Interviewer: How does an antibody hold a surface where greasy methionines and isoleucines lie beside lysines and arginines? That is the problem posed by this site, a set of helices and loops on an RNA-binding protein from Porphyromonas.

The target sequence is: MQKRYPEKIGTVLKEWLEKEADFAEGVYQDKALQLFRKKMAPIAGHIKESSCRHNTLYVRMRSSAMAQMLRENKEQIMQSINEDLNYIAIEDIRIFN

The starting antibody Fv is: VH: QVQLQESGGDLVKPGGSLRLSCAASGFTFSSYIMNWVRQAPGKGLEWLSSISNRGGDTNYADSVKGRFTISRDNAKNSLYLQMNSLRAEDTAVYYCARLLTRDSSSTALGYWGQGTLVTVSS VL: QSALTQPPSASGSPGQSVTISCTGTSSDVGSLYLVSWYQQHPGKAPKLMIYEVSKRASGVPDRFSGSKSGNTASLTVSGLQAEDEADYFCSSYQVLKGIVFGGGTKLTVL

In silico complex, binder last:
């Protein structure tokens, strides 16, 4: 760890801690999105777009049938991703078609 | 016409390694998810692995995860399967397979090669 | 543990109809949205016959049809011909496990 600044401003320290937490959360959300895409590789052709923000995966599907299949399995998918990460990165999956 | 041709099947000892290749022609290789499927002699079909059209996303059956690696070279229209830590139960005909379409049925394997035999025996 | 159960054999006489079942044994197979059927003659690679439950692949005669009801998909071969004698495999997608195949059905034309 880099040498710390002298303790002089509570506001500066608070801002630094907030940025550290935001960075760590962003790393886990990116890893979760990468894991989702790997786990869905056999059906990647049905996935139009995917993103992750605020602990939620957003997935746009090309067909309503495949969207419904994903909705029926979203709890399993989230559990698998979070267990692989040993971190709760995903709290919901929102699926659109 | 779509053509897929596997090669690299051989007799290997348990614990050994082998690399299979699949040459593709007659279609835009870089636009399709590709797959490996095997069939033990006298047995059914087993999906092994899928790789996305650009190669960044891979997935594996539990039976081969950690031992087999799927890859592709889109410039050479080639699909590969690196097989390590081979076991007797890996003895099978290995097929490369292309999805029927890019967009609508990513699990329907519309085109298959002729297969290449891998035998794992001492 | 196969997620898809097929009868090991089926038979019919020329001109008859035969139906081969494919039954899911887990909840993710119960959706059966991606069911495909493959024909395999001895010594040959599998050939896609049916995809997405009921769609025929190009060049497949319309005497081959697919359907589903509940947790069971079916392949029906009507107007049975000698060349239909082969192994038939169903396939589906199982979330987090990938593509799964049934154990296969040997269809005999009597």

Designer: It has to cover the nonpolar patches without stranding polar groups. Every structure and outcome here comes from computation, not from an assay. H: and L: mark the antibody's heavy and light chains, each numbered sequentially, and residues without a prefix are the target's.

Interviewer: How does H:Ser104Gly compare with the starting design?

Designer: It probably matches it. This CDR-H3 serine's backbone hydrogen-bonds to His46, whereas glycine only skims the stretch from Pro42 to His46. Neighboring H:Ser105 settles against Gly45, which may compensate. The starting design stays.

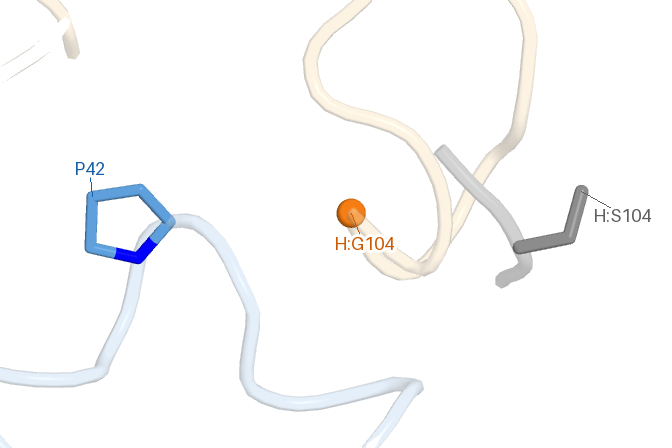
H:Ser104Gly near Pro42, with the old binder laid onto the new pose, the old side chain gray, the new orange and target residues blue. Only one of the repeated predictions is pictured each time, with dashes for its possible hydrogen bonds; some don't hold up in repeat predictions, and the text doesn't count them.

Interviewer: Would H:Arg102Thr/L:Tyr93Gly/L:Val95Phe lose grip on the target?

Designer: Yes, the predicted grip loosens greatly, and no reliable pose emerges. In CDR-L3, L:Tyr93 lies against Pro42, Ile43 and Met69, and L:Val95 against Met69, Asn73 and Ile77, while H:Arg102 only grazes Gly45. Removing the ring or crowding the valine's space could each do the damage.

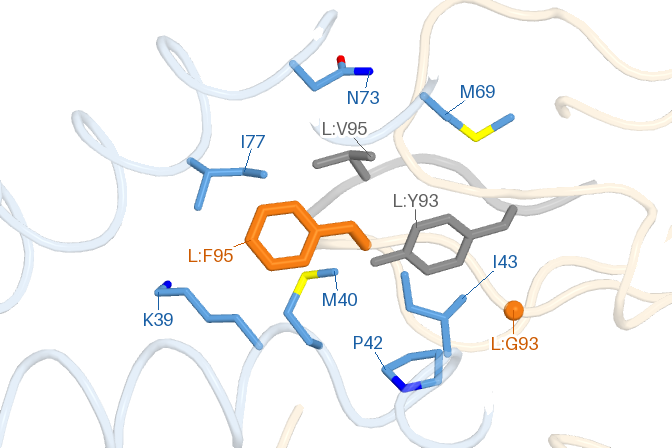
L:Val95Phe and L:Tyr93Gly, with Pro42, Ile43, Met69, Asn73 and Ile77.

Interviewer: Is H:Ser50Tyr/H:Asp103Gly/L:Tyr33His likely to make the binder stickier?

Designer: No, predicted binding is about unchanged. H:Tyr50 meets Pro42 as the serine did, and H:Gly103 gives up only marginal contacts. L:His33 keeps the tyrosine's contacts with Ala65 and Met69, adding a hydrogen bond to Ala65's backbone. With no net gain, none is kept.

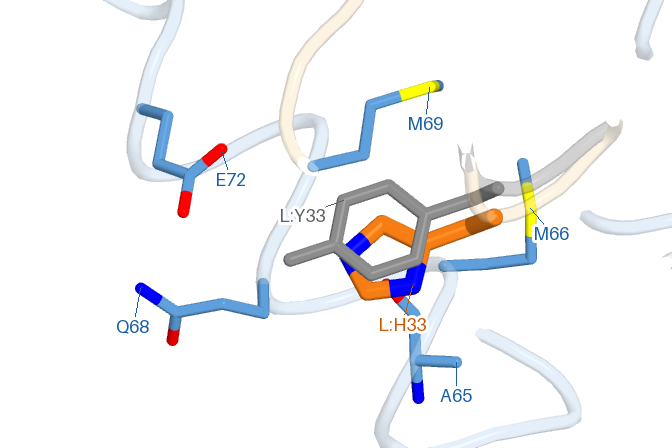
L:Tyr33His, with Ala65, Met66, Met69 and Glu72.

Interviewer: Would you call L:Asp28Ile/L:Tyr93Asp/L:Leu96Ile a stronger or weaker binder?

Designer: Much weaker in the prediction, with no dependable placement. L:Asp28 hardly reaches Asn73, but L:Leu96 rests against Lys39, Gln76 and Ser80, where a different shape could matter. My main suspect is the aspartate at L:93, since charge is costly to bury against nonpolar residues.

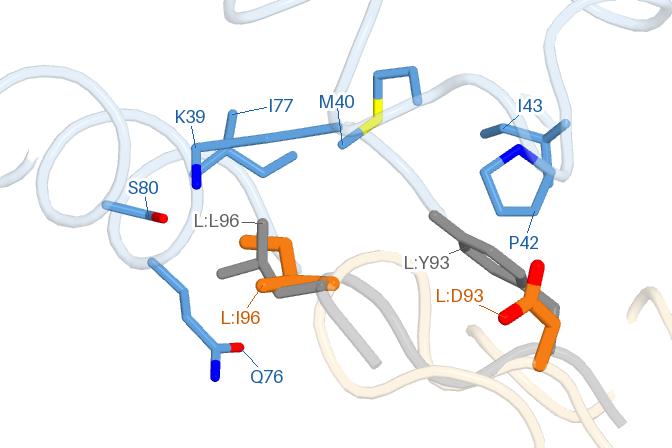
L:Leu96Ile and L:Tyr93Asp, with Lys39, Pro42, Ile43, Gln76 and Ser80.

Interviewer: How does L:Ile99Trp measure up?

Designer: It probably outperforms the starting design. The isoleucine in CDR-L3 only brushes Pro42, while tryptophan sits firmly against it. Aromatic faces pair well with proline rings, which plausibly explains the gain. This becomes the best design so far.

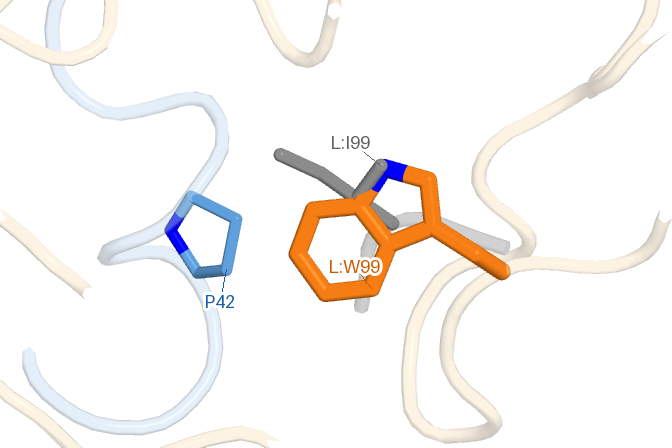
L:Ile99Trp beside Pro42.

Interviewer: Would H:Ser106Gly/L:Tyr93Asp loosen its hold?

Designer: Yes, the expected hold is far looser, and the complex cannot be modelled with confidence. H:Ser106 makes only slight contact with His46 in this design, whereas L:Tyr93 covers Pro42 and Ile43. Suspicion again falls on the lost ring, though glycine could also slacken CDR-H3.

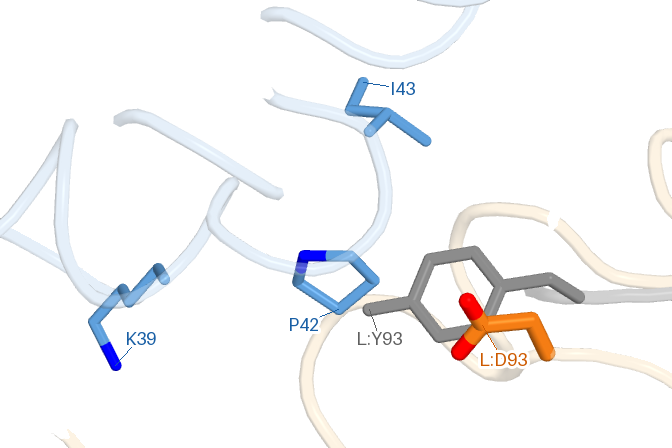
L:Tyr93Asp, with Lys39, Pro42 and Ile43.

Interviewer: Should H:Thr107Asp/L:Glu52Leu/L:Val95Arg be stickier?

Designer: No, it is predicted to be far less sticky, and its pose is uncertain. H:Thr107 lies at the fringe of Pro42 and Ile43, and L:Glu52 at the fringe of His46. L:Val95 nestles among Met40, Met69, Asn73 and Ile77, a mostly nonpolar spot that probably suits arginine poorly, although its effect isn't isolated.

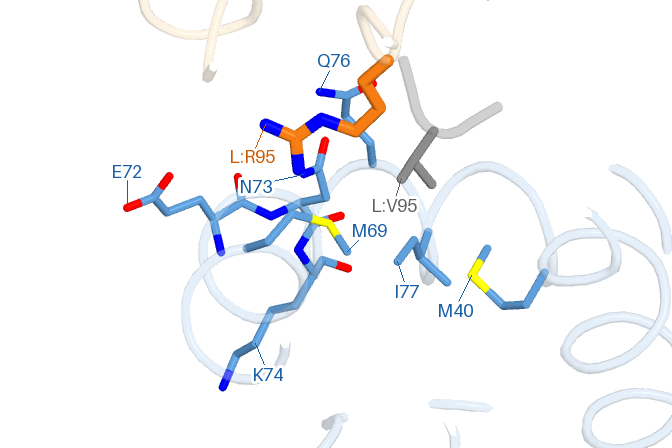
L:Val95Arg laid onto the earlier design's pose, with Met40, Met69, Asn73 and Ile77.

Interviewer: Stronger or weaker with H:Thr58Ser?

Designer: Neither, as computed binding is comparable. This CDR-H2 position has no consistent target contact with either residue, so the missing methyl group seems to matter little. The threonine stays.

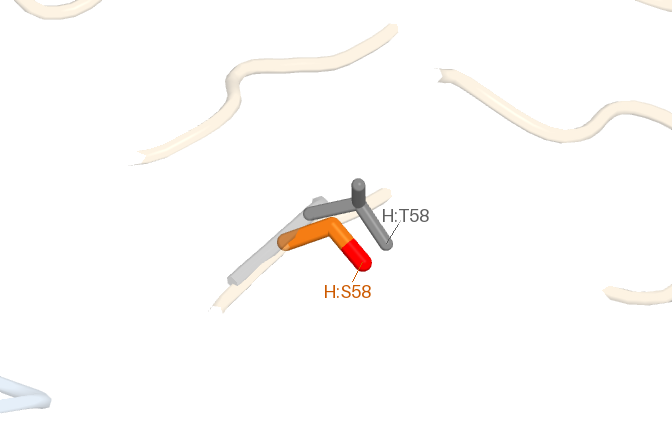
H:Thr58Ser, with no target residue close enough to be drawn.

Interviewer: How do you rate H:Ser104Thr against the best design so far?

Designer: It probably underperforms. In the current design, the serine hydrogen-bonds to the backbones of Ala41 and Gly45 and touches Pro42 and Ala44. Threonine keeps only faint contacts. Since glycine was tolerated earlier, I infer that the branched side chain fits poorly against this loop.

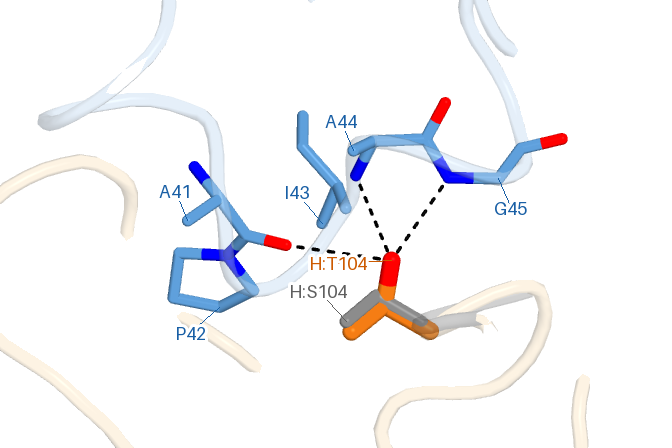
H:Ser104Thr, with Ala41, Pro42, Ala44 and Gly45.

Interviewer: Would the candidate H:Ser104Thr/L:Tyr33Phe/L:Leu34Phe lose grip?

Designer: Yes, its modelled grip loosens. Here H:Thr104 hydrogen-bonds to Gly45 and His46 but lacks serine's bond to Ala41. In CDR-L1, L:Phe33 keeps Met69 while shifting from Ala65 and Met66 toward Gln68 and Glu72, and L:Phe34 meets Met66 as leucine did. The threonine hurts by itself, and the phenylalanines don't rescue it.

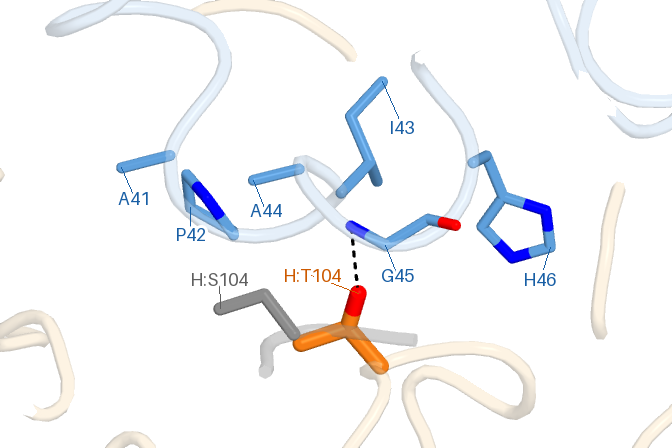
H:Ser104Thr, with Ala41, Gly45 and His46.

Interviewer: Is H:Gly55Arg/H:Asp103Ser/L:Gly30Arg likely to add stickiness?

Designer: Yes, it is predicted to be stickier, and all three mutations are carried forward. H:Arg55 lies against Arg37, which glycine never reached. Their charges are alike, but arginines can stack their flat ends. H:Ser103 loses a backbone hydrogen bond to Gly45, and L:Arg30 only skirts Glu72. Meanwhile H:Ile33 gains contact with Ala44, and H:Trp47 and H:Ser50 with Pro42. The heavy chain may be better seated, but no single mutation can take the credit.

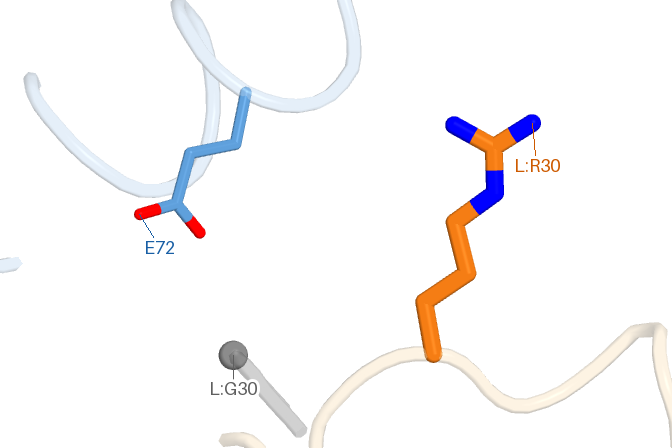
L:Gly30Arg near Glu72, with the old binder laid onto the new pose.

Interviewer: Does H:Ile33Leu/H:Leu99Phe/L:Tyr33Leu give a stronger or weaker binder?

Designer: Weaker, by prediction. H:Leu33 loses the Ala44 contact, and H:Phe99 gets no real purchase on Pro42, like the leucine before it. L:Leu33 covers Ala65, Met66 and Met69 but cannot form the hydrogen bonds that tyrosine now makes to Glu72 and Asn73. Heavy-chain contacts with Pro42 and Arg37 fade too, so the cost may be shared.

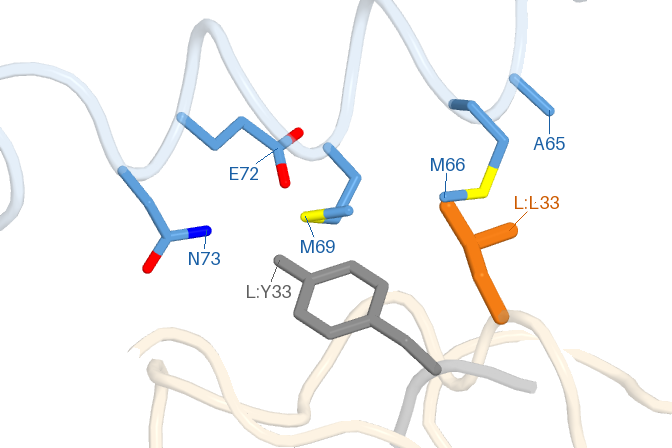
L:Tyr33Leu, with Ala65, Met66, Met69, Glu72 and Asn73.

Interviewer: Where does H:Arg55Asn/H:Asp57Ser stand?

Designer: Probably far below the best design so far. H:Asn55 no longer reaches Arg37. H:Asp57 lay against Arg37 and Lys38, where negative charge is welcome, while serine merely grazes Ala41. The heavy chain also loses contacts with Pro42 and Ala44, suggesting that this pair helps anchor it.

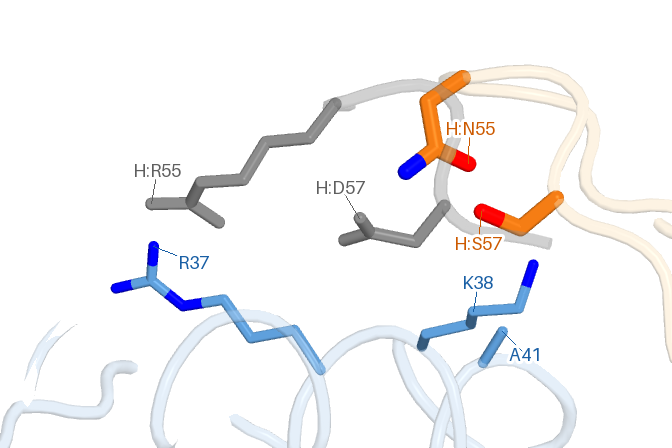
H:Asp57Ser and H:Arg55Asn, with Arg37, Lys38 and Ala41.

Interviewer: Would L:Tyr93Ser cost any grip?

Designer: Yes, the predicted loss is large, and no convincing pose remains. This time the position is isolated. Serine offers a hydroxyl but is too small to span Pro42, Ile43 and Met69, so the ring's nonpolar bulk appears essential.

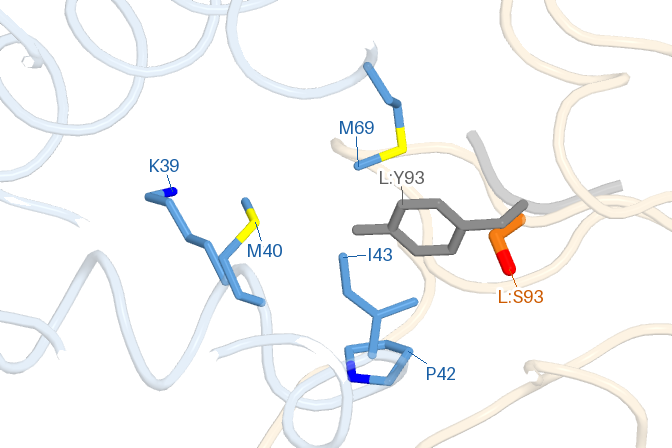
L:Tyr93Ser laid onto the earlier design's pose, with Pro42, Ile43 and Met69.

Interviewer: Would L:Tyr93Phe be any stickier?

Designer: No, the prediction is much the same. Phenylalanine covers Pro42, Ile43 and Met69 just as tyrosine does. The ring evidently matters and the hydroxyl does not, which also fits the glycine and aspartate candidates. Tyrosine is retained.

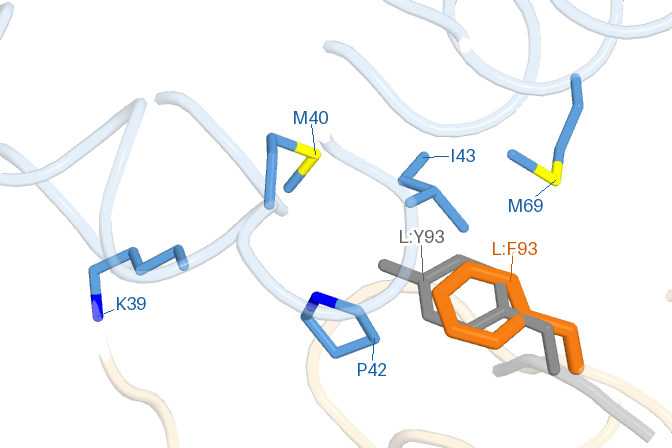
L:Tyr93Phe, with Pro42, Ile43 and Met69.

Interviewer: Is H:Ser103Asp, which restores the original residue, stronger or weaker?

Designer: Neither, with comparable binding expected. Both residues just skim Gly45. Elsewhere, new hydrogen bonds to Gln34, Lys38 and His46 may offset lost heavy-chain contacts with Pro42 and Ala44. Serine stays, but the earlier gain probably owes more to one or both arginines.

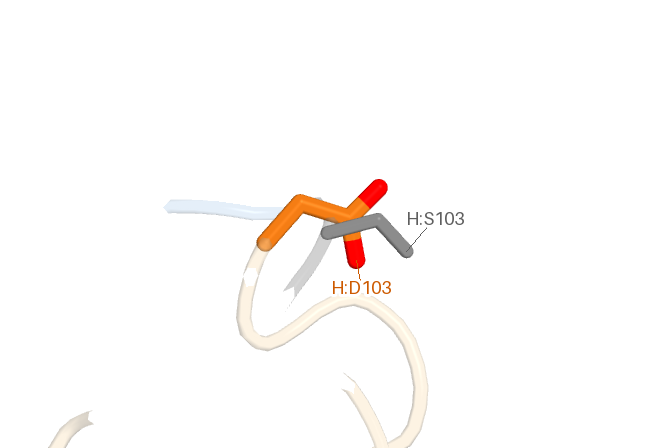
H:Ser103Asp, with the old binder laid onto the new pose and no target residue close enough to be drawn.

Interviewer: How does H:Arg55Glu/L:Leu34Phe/L:Gly98Glu compare?

Designer: It probably underperforms by a wide margin. Glutamate might seem a natural partner for Arg37, yet H:Glu55 makes no lasting contact, and the heavy chain again loses contacts with Pro42 and Ala44. L:Phe34 extends from Met66 to Ala65 and Met69, while L:Glu98, like the glycine, hardly meets Pro42. Losing the arginine is a plausible cause, though two other mutations accompany it.

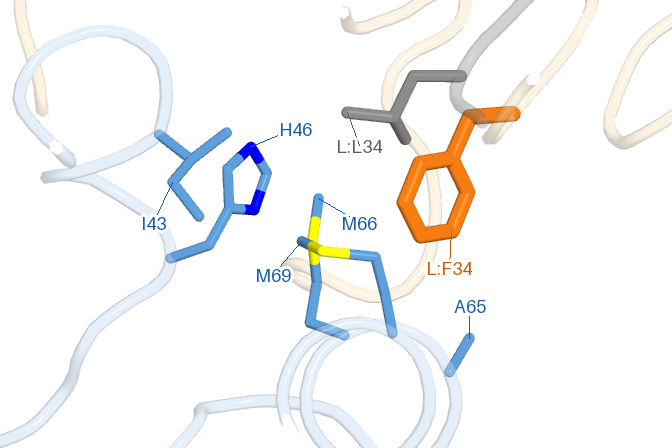
L:Leu34Phe, with Ala65, Met66 and Met69.

Interviewer: Would H:Thr58Ser/H:Arg102Pro lose grip?

Designer: No, its predicted grip tightens, and both mutations are kept. The contacts don't explain why. H:58 only brushes Lys38 and Ala41 either way, and H:102 has no regular contact before or after. The serine alone was neutral in an earlier design, so proline may help by stiffening CDR-H3 or removing positive charge near a basic surface, but that is conjecture.

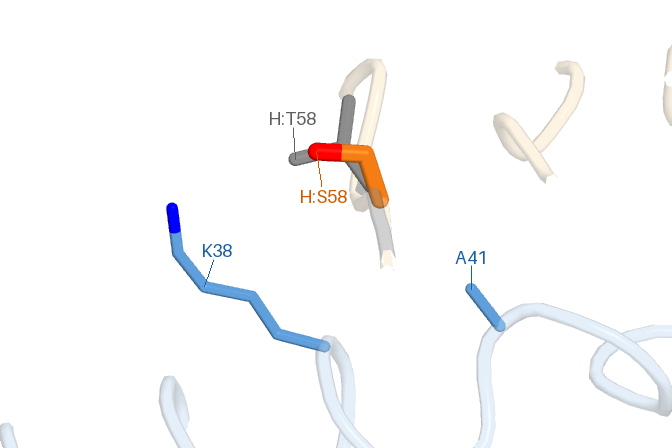
H:Thr58Ser, with Lys38 and Ala41.

Interviewer: Which design is best overall?

Designer: That last candidate, which carries H:Gly55Arg/H:Thr58Ser/H:Arg102Pro/H:Asp103Ser/L:Gly30Arg/L:Ile99Trp. It is predicted to bind far better than the starting design, with a confidently modelled interface.

Its sequence is: VH: QVQLQESGGDLVKPGGSLRLSCAASGFTFSSYIMNWVRQAPGKGLEWLSSISNRRGDSNYADSVKGRFTISRDNAKNSLYLQMNSLRAEDTAVYYCARLLTPSSSSTALGYWGQGTLVTVSS VL: QSALTQPPSASGSPGQSVTISCTGTSSDVRSLYLVSWYQQHPGKAPKLMIYEVSKRASGVPDRFSGSKSGNTASLTVSGLQAEDEADYFCSSYQVLKGWVFGGGTKLTVL

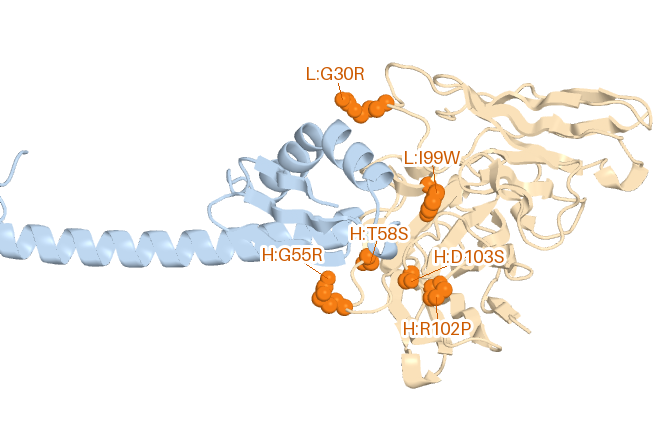
The whole final complex, with the target pale blue, the binder pale orange and side chains that differ from the start as orange spheres.

Interviewer: What does this target want from a binder?

Designer: The predictions favor aromatic cover for its nonpolar center: tyrosine or phenylalanine at L:93 over Pro42, Ile43 and Met69, and tryptophan at L:99, near Pro42. L:Val95 and L:Leu96 extend the contact toward Ile77 and Gln76, L:Leu34 meets Met66, and L:Tyr33 combines contact with Met69 and hydrogen bonds to Glu72 and Asn73.

On the heavy chain, they favor H:Arg55 with H:Asp57 beside Arg37 and Lys38, H:Ile33 against Ala44, and a small, unbranched residue at H:104. H:Trp47 and H:Ser50 flank Pro42, while H:Ser106 and H:Thr107 hold His46.

They argue most clearly against losing the ring at L:93 or placing threonine at H:104. Bulk or charge at L:95 and replacing H:Arg55 also look risky, though that evidence comes only from combined mutations.